The target was a CZB domain-containing protein from Sulfurihydrogenibium, represented by this sequence, which may be a single domain of it: MARAFERQADTVSRLSIYISDIAFLSARKLDHIIFKNNTYSSISQEKLVFKFTDHHNCKFGKWYYSEESEEFKNFPTFKQIEQYHADFHQTLYPLIQLVERGEDIVKYKQFIFDHLQKAENDSIELFNLMDKLIEERKKTYFKEV

The starting design was a minibinder of 63 residues: MLKRISREDAEFLVKNYYGSPKEALKYLKKHNFTKGAQAMAKLFLGSDESPEDVVEKLASFVQ

A model of the two together, with the target as the first chain:
């Protein structure tokens, strides 16, 4: 096999992995946007419209704690993600419980407002760290130029 | 594109729907407001807070 062919194949492989990483993490951001919107809908309808999952059992969490994320685990940014991801799910859980129990949500309006605002801030930080993580990974793919 | 509550929208909602959260929700759904906007309207338009405080809550929520 010619060395030029092997270098081209390796470059294509690295680019393919990088594109796959972008697509995967973009889909995981969308999952959390949908999770937030389902929480909003459950509040306004006073009825659960989805099944709550904790941060270990959502698609991102399953990937995060699996060997599938091994290539990311040594980046400092990867370690920072856990707190915002966990807090997002944990902050929303009491709101889901209020709706499930049929509590008067107007009675809890300030509690709900504060928790929803915190979860919005958590998702902003989570998504920014995911973007930063992709950028750090990009540098490892293309640094030999 | 789903609509977020601007301050002008918050003032309109309070003027027309204070005390009437169910009618506000019908309006918000018809006019393609976000799910966050619908949840905030549900929480605050039927509450005992003053109209002025409700405008501030609706206008201040980051979504």
């Amino acid at each position: 096999m010619a060395r030029a062919f092997e270098r081209q194949a390796d470059t294509v492989s690295r680019l393919s992995i990088y594109i796959s990483d972008i697509a995967f993490l973009s889909a995981r951001k969308l999952d959390h946007i949908i999770f937030k919107n389902n929480t909003y809908s459950s509040i306004s309808q006073e009825k659960l419209v989805f099944k709550f999952t904790d941060h270990h059992n959502c698609k991102f969490g399953k990937w995060y704690y699996s060997e599938e994320s091994e290539e990311f685990k040594n980046f400092p940014t990867f370690k920072q993600i856990e707190q915002y991801h966990a807090d997002f799910h944990q902050t929303l859980y009491p709101l889901i419980q209020l709706v499930e129990r049929g509590e008067d949500i107007v009675k809890y309006k300030q509690f709900i407002f504060d928790h929803l605002q915190k979860a919005e801030n958590d998702s902003i930080e989570l998504f920014n760290l995911m973007d930063k993580l992709i950028e750090e990974r990009k540098k490892t793919y293309f640094k030999e130029v | 594109m789903l609509k977020r509550i601007s301050r002008e929208d918050a003032e309109f909602l309070v003027k027309n729907y204070y005390g009437s959260p169910k009618e506000a929700l019908k309006y918000l759904k018809k006019h393609n407001f976000t799910k966050g906007a619908q949840a905030m309207a549900k929480l605050f338009l039927g509450s005992d807070e003053s109209p002025e405080d409700v405008v501030e809550k609706l206008a201040s929520f980051v979504q």

The site was largely helical and joined two stretches of the target, Asn37 to Glu46 and Ile105 to Glu120. Its hydrophobic residues, including Tyr40, Ile43, Ile105, Ile112, Phe113 and Leu116, lay alongside the charged Glu46, Lys109 and Glu120. The binder met this surface with its third helix, the following loop, its fourth helix and its C-terminal tail.

All structures and binding effects described here were computed rather than measured, and should be read as predictions. Each step made one change to the template, meaning the best design up to that point, and was compared with it.

## Step 1: Gln38Asn

Gln38Asn, in the binder's third helix, was predicted to weaken binding greatly and was discarded. The glutamine had only grazed target Ser44, yet with the shorter amide the binder could not be placed reliably on the target. So marginal a contact did not explain the loss.

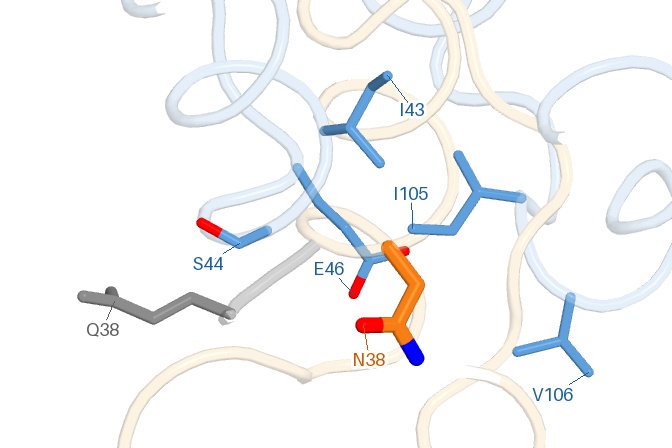
Gln38Asn overlaid on the template's pose, with the old side chain in gray, the new one in orange and target residues, including Ser44 and Glu46, in blue. The close-ups each come from a single predicted structure, whose polar contacts are dashed; the discussion ignores those that don't recur across predictions.

## Step 2: Glu49His

The loop change Glu49His was predicted to weaken binding, so the template kept its glutamate. Both side chains rested against target Lys109. Histidine is mostly uncharged, however, and probably gave up an electrostatic attraction to the lysine.

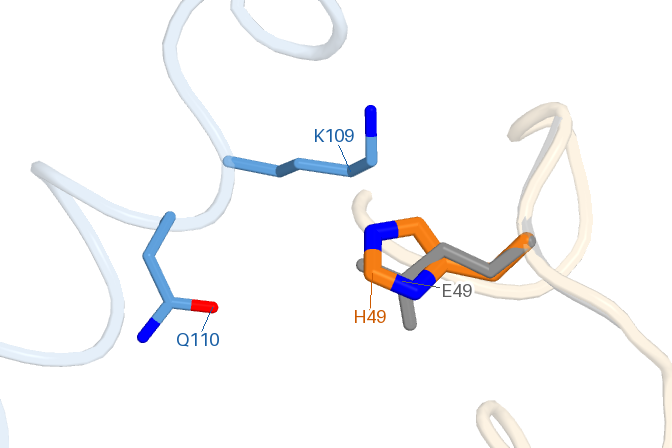
Glu49His beside target Lys109 and Gln110.

## Step 3: Leu43Asp

Much weaker binding was predicted for Leu43Asp, in the third helix, and it was rejected. The leucine had nestled among target Ile43, Ile105, Lys109 and Ile112, whereas the variant had no dependable bound model. The likely cause was the cost of stripping water from a carboxylate to place it among isoleucines.

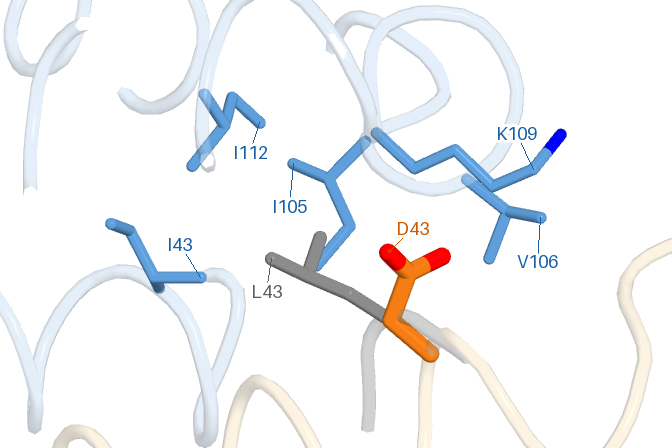
Leu43Asp overlaid on the template's pose, with target Ile43, Ile105, Lys109 and Ile112.

## Step 4: Glu49Phe

Glu49Phe was predicted to weaken binding severely and was dropped. The glutamate had lain against target Lys109, but with phenylalanine the whole binding arrangement became uncertain. Together with the histidine result, this suggested that a neutral ring was a poor substitute for an acid in this part of the loop.

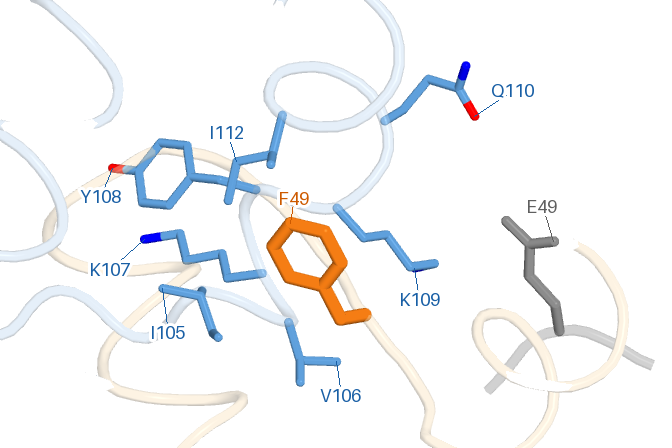
Glu49Phe superimposed on the template's pose, near target Tyr108, Lys109 and Gln110.

## Step 5: Val62Lys

In the binder's tail, Val62Lys was predicted to strengthen binding, and the variant became the template. The backbone hydrogen bond to target Gln117 survived, although the valine's packing against that residue was lost, and binder Gln63 gained contact with target Tyr40. The lysine formed no salt bridge, so the cause was unclear; a shifted tail or a longer-range attraction to target Glu120 may have contributed.

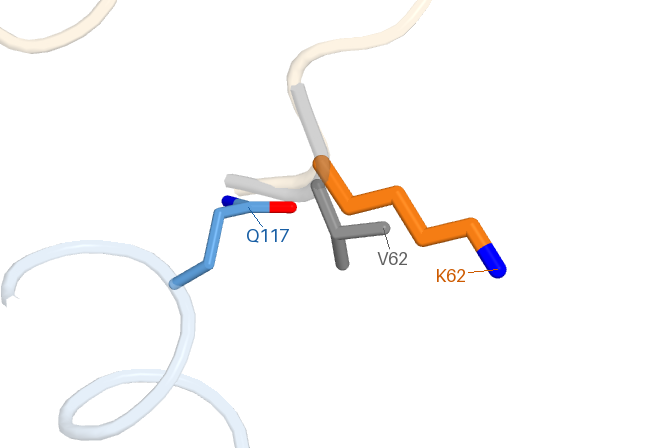
Val62Lys next to target Gln117.

## Step 6: Gln63Glu

At the C-terminus, Gln63Glu was predicted to weaken binding sharply and was not retained. The glutamine had touched target Tyr40 and Glu120. Glutamate still reached Tyr40 but put a negative charge close to Glu120. Since the amide and the acid are almost identical in shape, repulsion was the most plausible explanation.

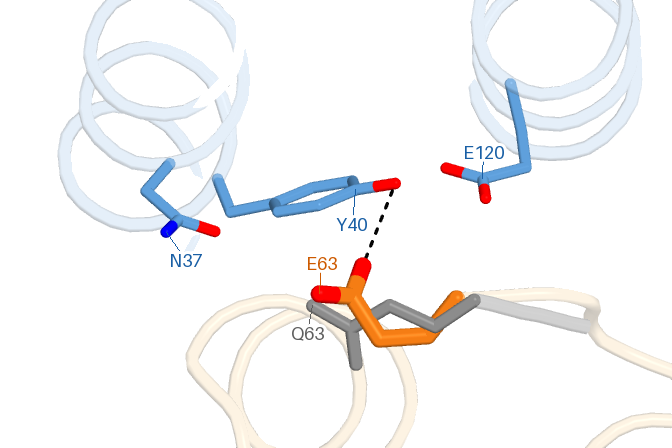
Gln63Glu with target Asn37, Tyr40 and Glu120.

## Step 7: Phe44Tyr

Phe44Tyr, in the third helix, left predicted binding essentially unchanged, and the template kept phenylalanine. Either ring lay against target Lys109 and Phe113. The added hydroxyl apparently neither disturbed this packing nor found a useful partner.

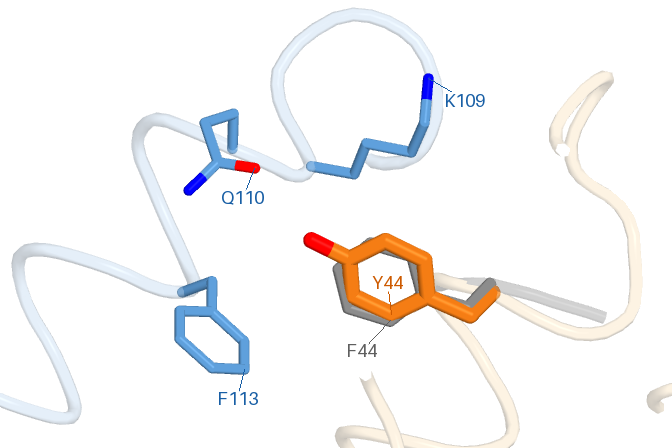
Phe44Tyr with target Lys109, Gln110 and Phe113.

## Step 8: Met40Ile

Met40Ile, in the same helix, had little predicted effect on binding and was not adopted. Isoleucine took over the methionine's contact with target Phe113, suggesting that either hydrophobic side chain would serve. Elsewhere, binder Lys42 exchanged packing against target Glu46 for a hydrogen bond to the backbone of target Ser44, and binder Gln63 parted from target Tyr40.

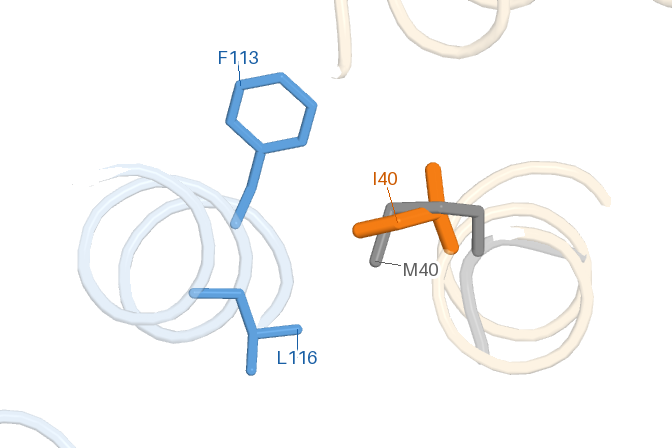
Met40Ile beside target Phe113 and Leu116.

## Step 9: Phe61Ser

Binding was predicted to weaken with the tail change Phe61Ser, which was set aside. The ring had spanned target Tyr40, Phe113, Leu116 and Gln117, of which serine reached only Phe113. Binder Lys35 and Gln63 also lost touch with Tyr40. New contacts formed, from binder Met40 to target Leu116 and from binder Lys62 to target Glu120 and Asn121, but they seemingly could not replace the broad aromatic surface.

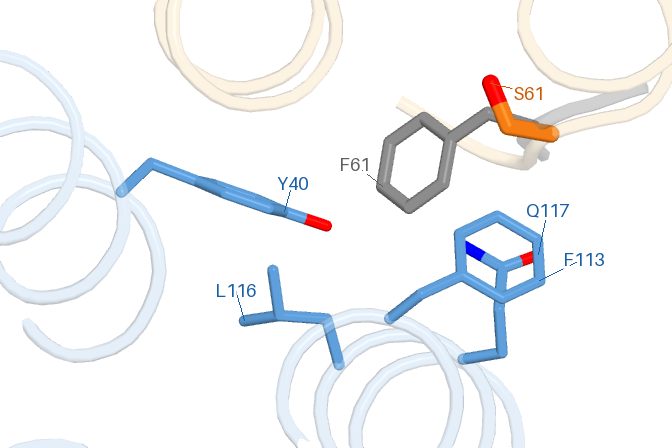
Phe61Ser among target Tyr40, Phe113, Leu116 and Gln117.

## Step 10: Asp48Gly

Asp48Gly was predicted to leave binding about the same, and the template stood. Glycine gave up the loop aspartate's salt bridge to target Lys109 and made no lasting contact of its own, while binder Gln63 left target Tyr40. The bridge may have been worth little, as is common when water competes for charged groups, or glycine's flexibility may have offset its loss.

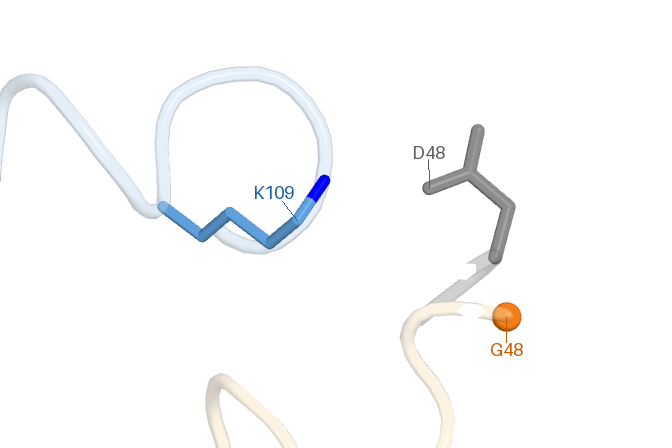
Asp48Gly near target Lys109.

## Step 11: Lys42Glu

The charge reversal Lys42Glu, in the third helix, was predicted to weaken binding and was rejected. Contacts with target Ser44 and Ile105 remained, but the salt bridge to target Glu46 gave way to a close approach of like charges. Binder Ala39 and Leu43 also lost contact with target Ile43, and binder Gln63 with target Tyr40, suggesting that repulsion loosened the wider interface.

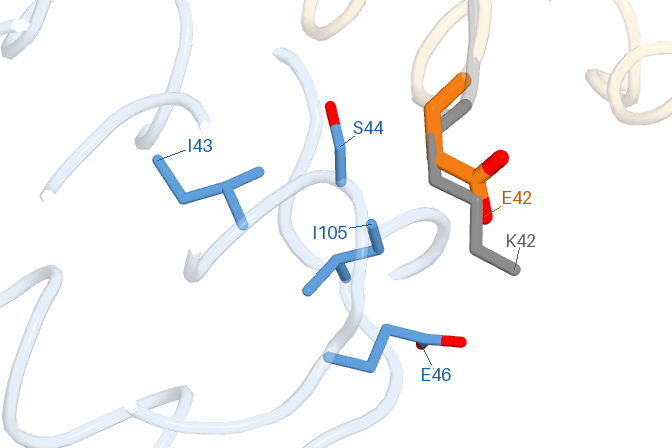
Lys42Glu with target Ile43, Ser44, Glu46 and Ile105.

## Step 12: Lys35Asp

Another reversal in that helix, Lys35Asp, made no appreciable difference to predicted binding and was not carried forward. Aspartate kept the contact with target Tyr40 and lost that with target Asn37. Unlike binder Lys42, this lysine had no salt bridge to the target, which may explain why its charge mattered less.

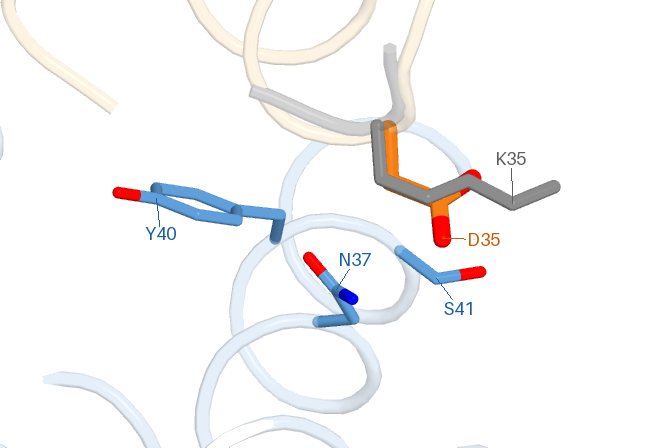
Lys35Asp beside target Asn37, Tyr40 and Ser41.

## Step 13: Glu49Asp

The loop change Glu49Asp was predicted to strengthen binding and joined Val62Lys in the template. Where glutamate had simply leaned on target Lys109, aspartate formed a salt bridge with it. Binder Phe61 also reached target Glu120, while binder Lys57 and Gln63 lost their respective contacts with target Phe113 and Tyr40. The shorter acid probably positioned its charge better, a reading consistent with the losses predicted for histidine and phenylalanine here.

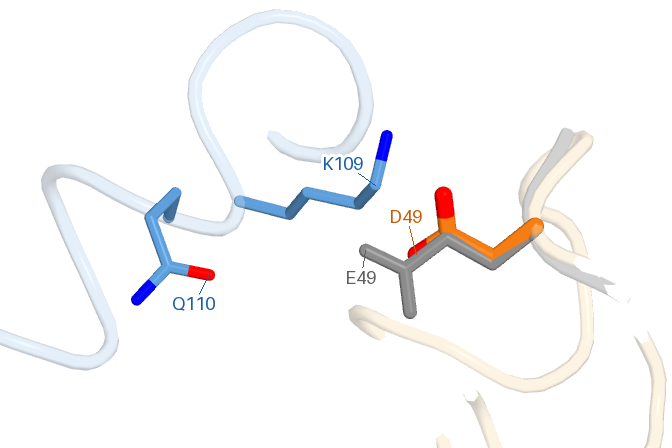
Glu49Asp beside target Lys109 and Gln110.

## Step 14: Phe44Asp

Phe44Asp was predicted to weaken binding greatly and was discarded. Without the ring that had covered target Lys109 and Phe113, no trustworthy complex emerged. As tyrosine had been tolerated, this helix position appeared to need a large nonpolar surface, for which an acid was no substitute even near a lysine.

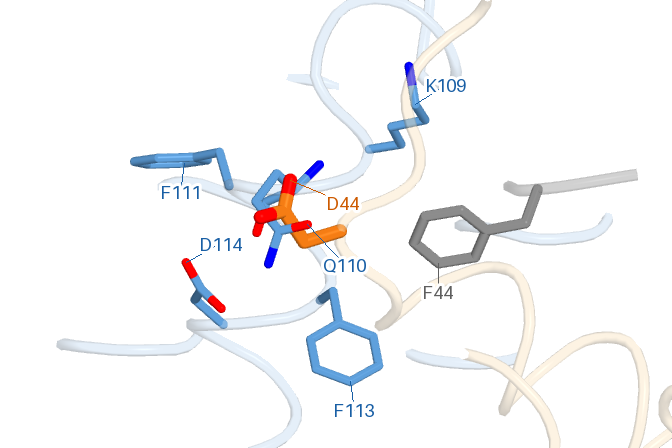
Phe44Asp overlaid on the template's pose, with target Lys109, Phe113 and Asp114.

## Step 15: Leu43Asp

Repeated on the current template, Leu43Asp was again predicted to weaken binding severely and was dropped. The leucine had still been seated among target Ile43, Ile105, Lys109 and Ile112, and its replacement again left the binder's position unresolved. The gains in the loop and tail evidently could not compensate for a charge in this hydrophobic patch.

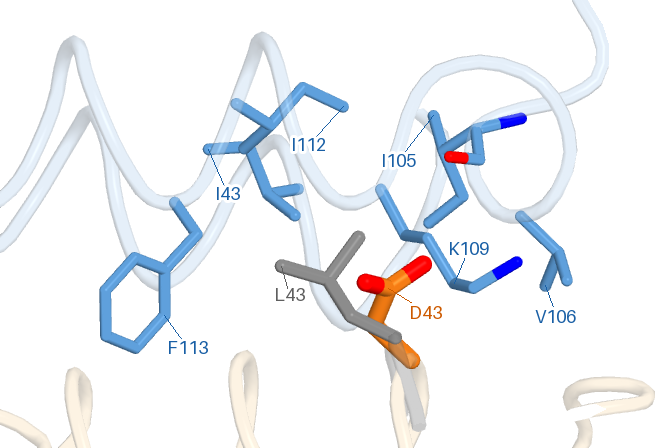
Leu43Asp superimposed on the template's pose, among target Ile43, Ile105, Lys109 and Ile112.

## Step 16: Gly46Ala

Predicted binding held steady with the loop change Gly46Ala, so glycine stayed. Both residues merely brushed target Val106, and the extra methyl group seemed to add little. In the tail, binder Gln63 regained target Tyr40 as binder Phe61 lost target Glu120.

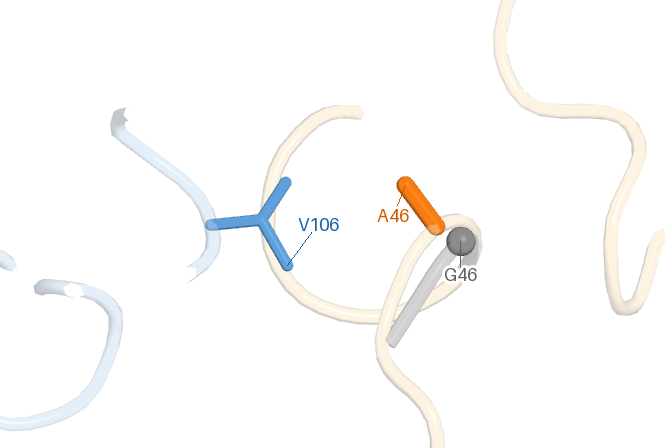
Gly46Ala near target Val106.

## Step 17: Leu43Tyr

Far weaker binding was predicted for Leu43Tyr, and the template kept leucine. The fit against target Ile43, Ile105, Lys109 and Ile112 gave way to a complex too uncertain to interpret. Tyrosine is bulkier than leucine and carries a polar hydroxyl, so, taken with the aspartate results, the patch seemed selective for both shape and hydrophobicity.

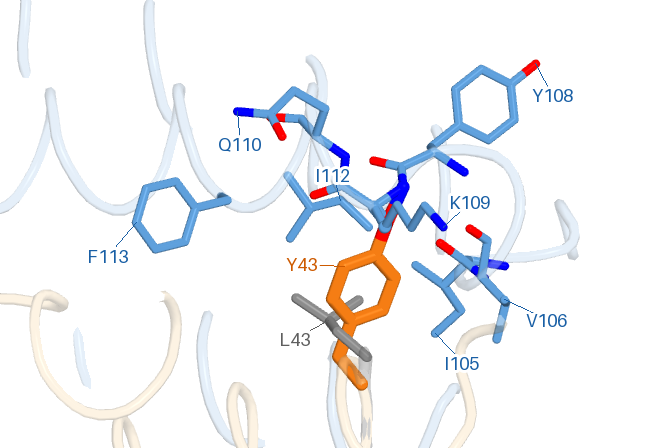
Leu43Tyr overlaid on the template's pose, with target Ile105, Lys109, Ile112 and Phe113.

## Step 18: Phe61Tyr

Phe61Tyr was predicted neither to strengthen nor to weaken binding noticeably, and was not adopted. The ring stayed against target Tyr40, Phe113, Leu116 and Gln117, though no longer Glu120. Tyrosine added hydrogen bonds to Tyr40 and the backbone of Leu116, and binder Gln63 returned to Tyr40. The new bonds may only have repaid the cost of removing polar groups from water.

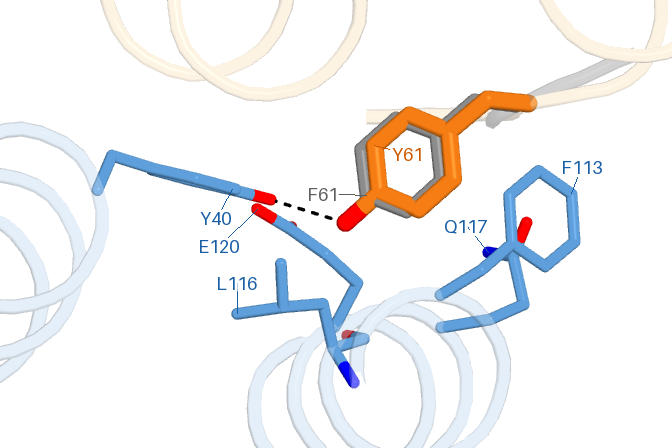
Phe61Tyr among target Tyr40, Phe113, Leu116, Gln117 and Glu120.

## The resulting design and the target's preferences

The best design carried Val62Lys and Glu49Asp, and had this sequence: MLKRISREDAEFLVKNYYGSPKEALKYLKKHNFTKGAQAMAKLFLGSDDSPEDVVEKLASFKQ

Its interface was modelled with confidence, and it was predicted to bind far more strongly than the starting design.

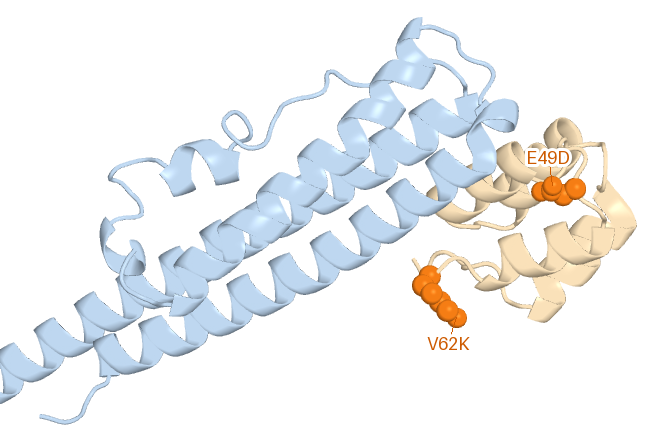
The whole final complex, with the target in pale blue, the binder in pale orange and the binder's Asp49 and Lys62 side chains as orange spheres.

The predictions favored a hydrophobic center built on binder positions 43, 44 and 61: leucine at 43 against the target's isoleucines, an aromatic ring at 44 against target Lys109 and Phe113, and another at 61 across target Tyr40, Phe113 and Leu116. Phenylalanine and tyrosine served about equally at both aromatic positions. Around this center they favored complementary charges, with binder Lys42 facing target Glu46 and binder Asp49 facing target Lys109, and they preferred lysine to valine at binder position 62. Binder positions 35, 40, 46 and 48 each tolerated the one alternative tried.

By the same predictions, a binder should avoid aspartate at 43 or 44, tyrosine at 43, a small polar residue such as serine at 61, and histidine or phenylalanine at 49. It should also avoid glutamate at 42 or 63, where the acid lay close to the target's own Glu46 or Glu120.